# Mutating a minibinder against a putative zinc-binding protein

The target is a putative zinc-binding protein from Pseudodesulfovibrio.

Target sequence: MAGDPKFAKLIFSCSGCADVGEIADQTARRLTRDGVGRMFCLASMAAGIEKKIKIAQDADKVLVMDGCPLDCASKTLAAADIPWTARLRMTDQGFDKGESPATPERIDLAADIARKAFES

Starting binder: SDSEEIRELRRLWEEIVRRVGHVDPAFLRMFERLMRKMENGEMTVHDVRVLRKLFRVIFESHGASLKELEKEIERVLDRIMRRVEEREKRKAQ

Predicted starting complex, target first:
């Protein structure tokens, strides 16, 4: 395993404005608070910040979560040559865009799904 | 030479895709960018770690049925790593 143990398990989320994007974002923050992984800055990947990209490339596990099929987070990681170990799209998990406000109950469900995907 | 390792890795990549059915196109693009760096003599130790991680991610999703391919790939990656490490040591002197 290469890299800093602090960054061994990274989580990236969509930053889109849709309700399902908010679910992805809040789930990433929840998993960070719970110690499952560390939410990393998607914007720094898109901006080409080499030091942070190398940290992400060196991570042991990477979870990327998109809200909808546009896959902005996944596409951002792909462009920066950051492989992911798990990839989720909220609209594939039973959260319909425009019908899924980011309630605590939905974030609880999404976090359980994401934890299982990340740990499997 | 780098050409031989590139040919070996491309063959192994094709065999992986044949066995698993499909691999995310983003991973293929990452692989091809790394092969271009190798062709140009620009591979770094870090790049070899990225290449190893790319294969590891694919293998972790498909279990033991790919173990012999995984061993072959690791042998090729070890050869590449040693060559790249030696190149970097010479540049640092």

Nothing here is measured: structures and binding outcomes alike are computational predictions.

## 1. D24Q+M30K+K53M

Binder D24 grazes target W84, M30 rests against target A78 and D81–P83, and K53 hydrogen-bonds to the target backbone at A56 and A59. What happens to engagement when all three change?

Prediction: Probably much weaker engagement. No reliable pose emerges. Putting a charge at a packing position and removing backbone bonds are both plausible causes.

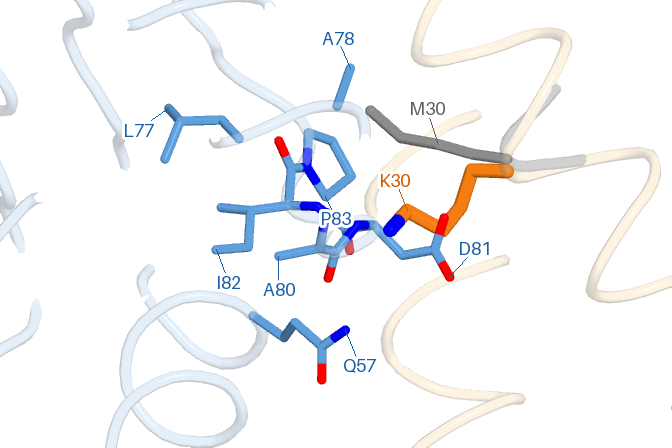
M30K overlaid on the parent's pose near target A78, D81 and P83, with the old side chain gray, the new orange and the target blue. Each close-up shows one of several predicted models, with close polar atoms joined by dashes; the text follows the consensus of the predictions, so the two can differ.

## 2. D24L+R33P+K53L+R56S

Besides D24 and K53, this design replaces binder R33 and R56, which bond to the target backbone and pair with its D81 and D60, respectively. Is it an improvement?

Prediction: No, a large regression. The binder's placement becomes uncertain. Several polar links are removed, and proline may distort helix 2.

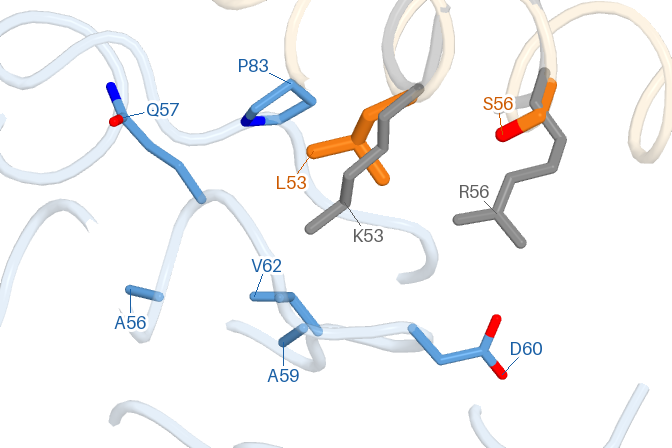
K53L+R56S overlaid on the parent's pose near target A56, A59 and D60.

## 3. R33L+R49F+L54A+E60D

Binder R33 and R49 form salt bridges with target D81 and D58, L54 touches target P83, and E60 brushes target K61 and T85. Do these mutations help or hurt?

Prediction: They hurt badly. No convincing complex forms, perhaps because two acidic target residues lose their partners while alanine covers less surface.

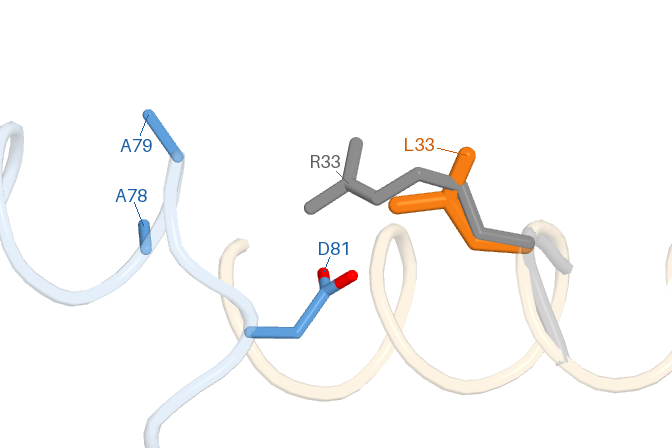
R33L overlaid on the parent's pose near target A78, A79 and D81.

## 4. A26L

Binder A26, in helix 2, touches only target W84. How does leucine affect engagement?

Prediction: Probably stronger engagement. L26 keeps that contact and reaches the target helix at S74, K75 and A78. The larger hydrophobic side chain likely fills space that alanine leaves empty. Packing also grows elsewhere, although links to target D58 are lost. This becomes the parent.

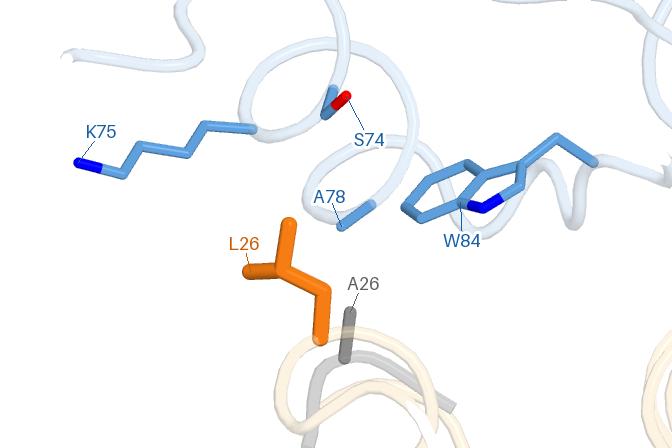
A26L beside target S74, K75, A78 and W84.

## 5. H46L+K53L+V57E

In helix 3, binder H46 meets target K54 and Q57, K53 bonds to target A59, and both K53 and V57 touch target P83. Does this design improve binding?

Prediction: No, it falls far behind. There is no dependable pose. Leucine side chains cannot hydrogen-bond, and glutamate may suit the proline surface poorly.

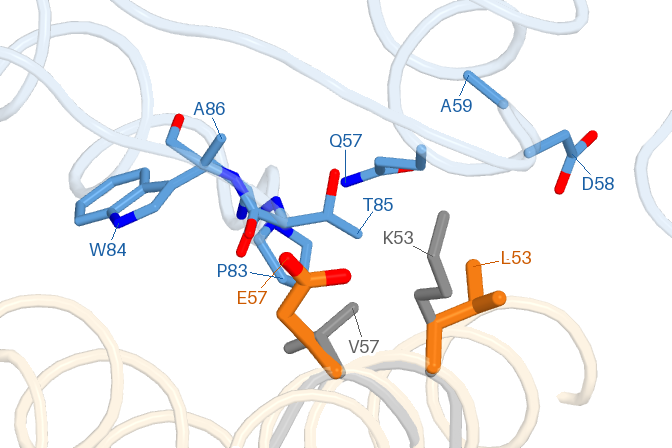
K53L+V57E overlaid on the parent's pose near target A59, P83 and T85.

## 6. D24R+M30T+R49F+K53T

Binder D24 now pairs with target R87, M30 lies against target A78 and D81–W84, and K53 holds target A59. R49 has no regular partner. Does replacing them help or hurt?

Prediction: It hurts greatly. The pose is unresolved. Arginine at 24 could repel target R87, while threonine may be too short at 53.

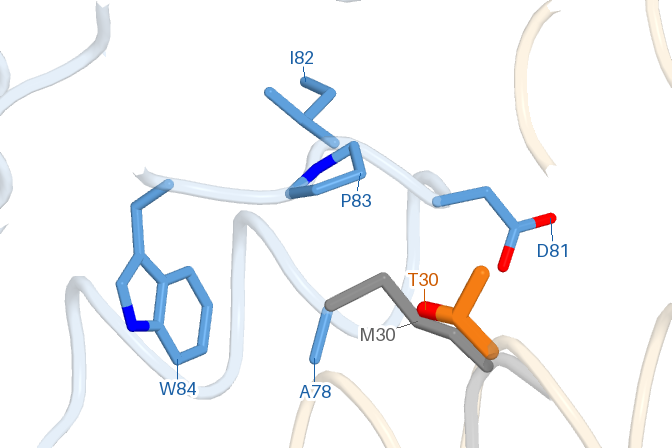
M30T overlaid on the parent's pose near target A78 and D81–W84.

## 7. M30I

Here only binder M30 changes, where helix 2 meets target A78 and the D81–W84 loop. What follows for engagement?

Prediction: Probably little change. I30 retains target A78, D81 and P83, while binder K53 and V57 slip off that proline. Methionine's wider reach seems dispensable. The parent stays.

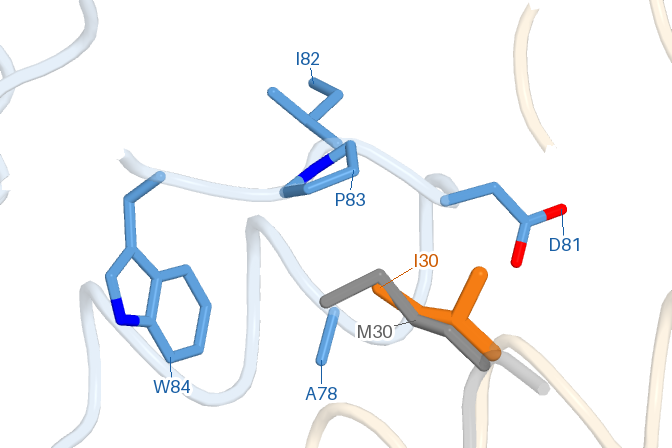
M30I beside target A78 and D81–W84.

## 8. M30I+H46R+F59L

M30I returns with mutations at binder H46, which contacts target K54 and Q57, and F59, which makes no lasting target contact. Is the combination an improvement?

Prediction: Yes, an improvement. R46 keeps both partners and adds a salt bridge to target D58. I30 touches target A78 and D81, and L59 stays off the interface. The bridge is a plausible explanation, but H46R is not tested alone. All three mutations carry forward.

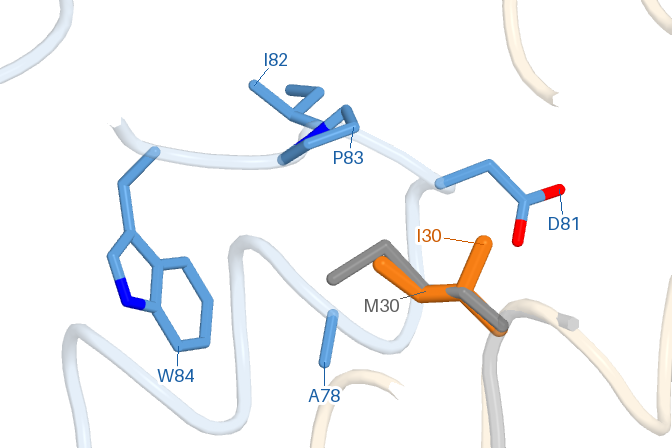
M30I within the combined design, beside target A78 and D81–W84.

## 9. I30L+R33H+R46H+R52N

Binder I30 and R33 both contact target A78 and D81, R46 pairs with target D58, and R52 lacks a consistent partner. Do these mutations help or hurt?

Prediction: They hurt severely. No pose can be trusted. Histidine is shorter than arginine and mostly neutral, so both salt bridges probably suffer.

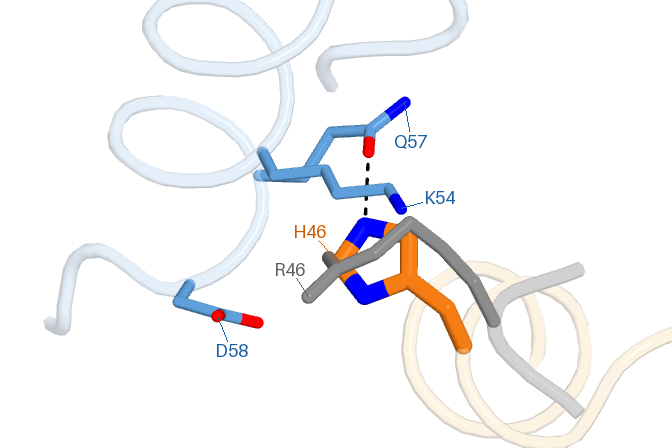
R46H beside target K54, Q57 and D58.

## 10. I30L+V50I+R52I+L54I

Alongside I30 and R52, this design changes binder V50, nestled against target Q57, D81 and P83, and L54, also on that proline. How does engagement respond?

Prediction: Probably much weaker engagement. The binder finds no clear position. The interface swaps remain hydrophobic, so shape may matter, but the contacts do not identify a cause.

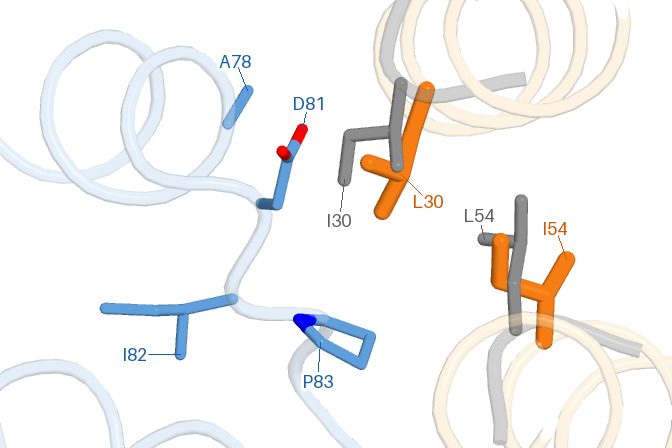
I30L+L54I beside target A78 and D81–P83.

## 11. R46H+K53R+R56N

Binder R46 pairs with target D58, K53 bonds to the target backbone at Q57 and A59, and R56 is now unengaged. Does this design bind better?

Prediction: No, much worse. H46 contacts target K54 and Q57 without the salt bridge, R53 bonds to target A59 and D60, and N56 stays free. A new bridge from R53 to target D60 apparently cannot offset the losses.

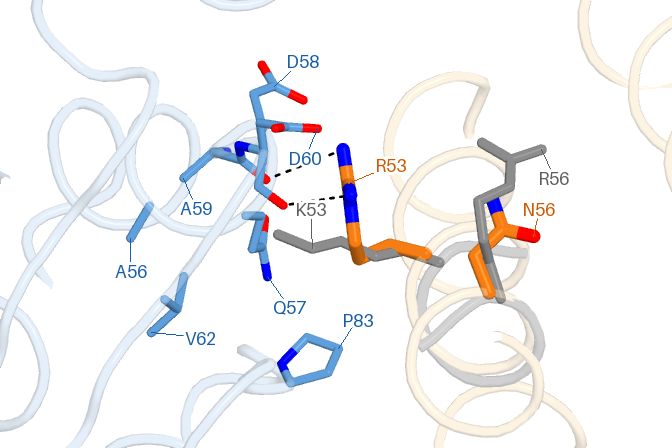
K53R+R56N beside target Q57, A59 and D60.

## 12. F27L+L34F+K53R

Binder F27 lies on target P83 and W84, L34 has no stable target contact, and K53 meets target Q57, A59 and P83. Does this set help or hurt?

Prediction: It hurts. L27 keeps its partners, F34 reaches target D81, and R53 again trades target Q57 and P83 for D60. Lysine may fit better, although K53R is never isolated.

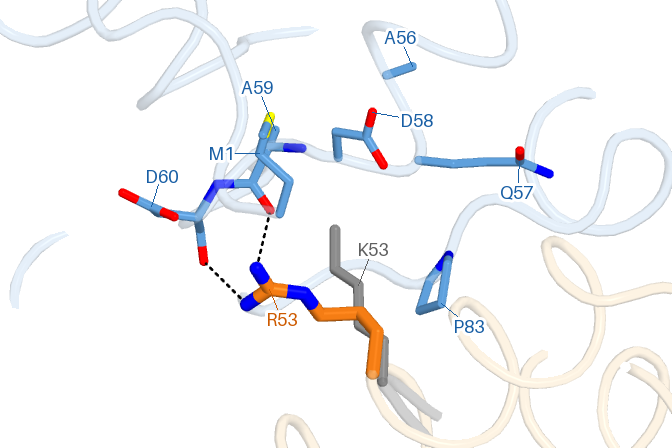
K53R beside target Q57, A59, D60 and P83.

## 13. I30N+R49V+V50W+K53M

Binder I30 touches target A78 and D81, V50 and K53 share target Q57 and P83, and R49 skims target M1 and D58. What is the consequence for engagement?

Prediction: Probably far weaker engagement. The binder relocates: N30 meets target G94, while V49, W50 and M53 lie among target Q93, L109, D112, I113 and K116. Tryptophan's bulk may contribute to displacing it.

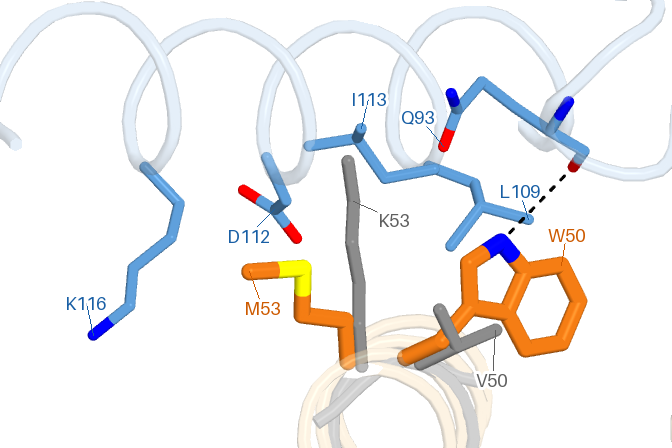
K53M+V50W near target Q93, L109, D112, I113 and K116, with the parent overlaid on the new pose.

## 14. D24Y+I30K+L54W

Binder D24 pairs with target R87, I30 sits on target A78 and D81, and L54 covers target P83. Do these mutations improve binding?

Prediction: No, a steep regression. The complex is poorly defined. A lost salt bridge, a partly buried charge and crowding could each contribute.

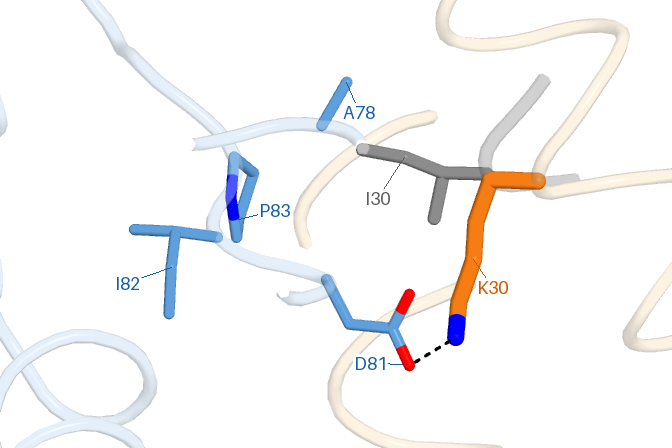
I30K beside target A78 and D81–P83.

## 15. L26Q+I30V+R49E+R52A

Binder L26 and I30 cover the surface around target A78, R49 lies near target D58, and R52 is unengaged. Does changing them help or hurt?

Prediction: It hurts considerably. No credible pose results. Polar glutamine and smaller valine may weaken packing, and glutamate could repel target D58.

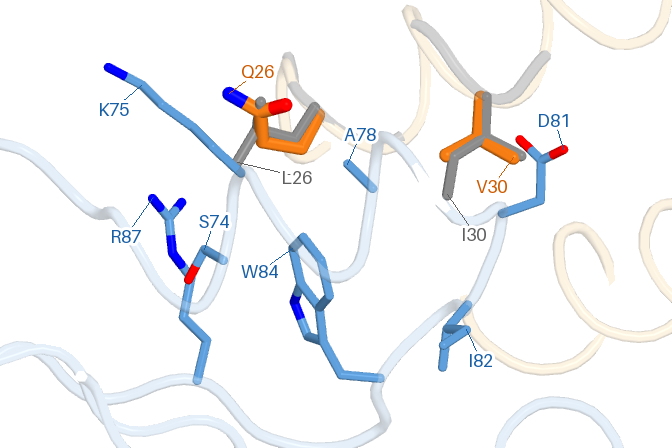
L26Q+I30V overlaid on the parent's pose near target S74, K75, A78, D81 and W84.

## 16. F27H+R29E+V45S+E60R

Binder F27 rests on target P83 and W84, whereas R29, V45 and E60 make no persistent target contact. Which way does engagement move?

Prediction: Probably stronger engagement. H27 preserves the packing and hydrogen-bonds to the backbone of target W84, while binder R60 pairs with target D60. E29 and S45 remain uninvolved. The new polar links may outweigh lost interactions with target A79 and Q57, though no single mutation can be credited. This becomes the parent.

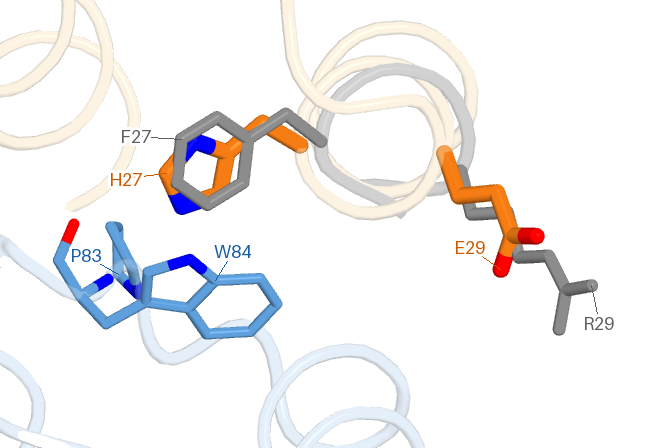
F27H+R29E with target P83 and W84.

## 17. V57I

Binder V57 leans against target W84 and T85. Is the slightly larger isoleucine an improvement?

Prediction: No, binding is about the same. I57 adds target P83, but binder V50 and L54 lose it. Hydrogen bonds appear elsewhere while binder R60 loses its salt bridge, so gains and losses seem to cancel. The parent stays.

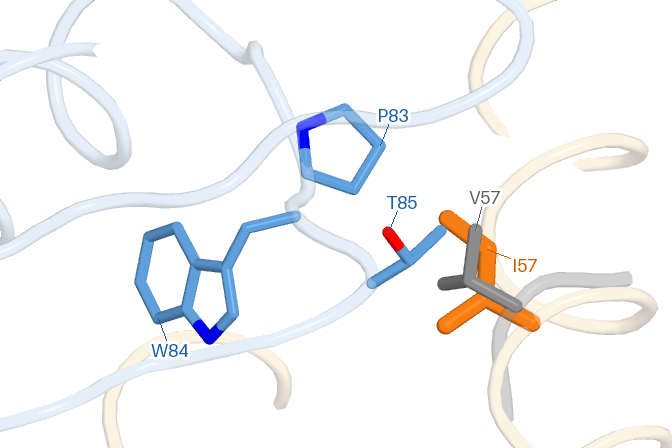
V57I beside target P83, W84 and T85.

## What the target wants

The best design is design 16, predicted to bind far better than the start. It carries A26L+F27H+R29E+M30I+V45S+H46R+F59L+E60R.

Final binder: SDSEEIRELRRLWEEIVRRVGHVDPLHLEIFERLMRKMENGEMTSRDVRVLRKLFRVILRSHGASLKELEKEIERVLDRIMRRVEEREKRKAQ

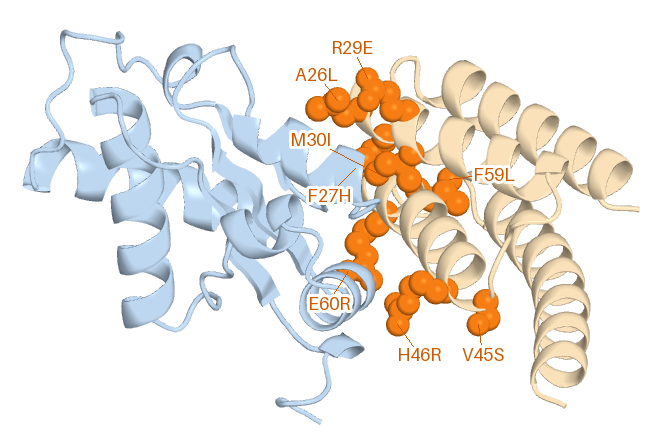
The final complex, with the target pale blue, the binder pale orange and side chains that differ from the start as orange spheres.

The predictions favor medium-sized hydrophobic side chains over target A78 and the D81–T85 loop. Binder L26 has the clearest support, since it helps on its own. Isoleucine or methionine serves at 30, and valine or isoleucine at 57, with V50 and L54 covering target P83. Histidine at 27 offers both packing and a backbone hydrogen bond.

Around this patch, the predictions favor complementary charges: binder D24 opposite target R87, R33 opposite target D81, R46 and R49 opposite target D58, and R60 opposite target D60. Lysine at 53 reaches the backbone of target A59, and every design replacing it fares worse.

They disfavor designs that strip away these polar links, put polar residues at 26 or 30, or place tryptophan at 50 or 54. Those warnings all come from combined mutations, so the cost of each one remains uncertain.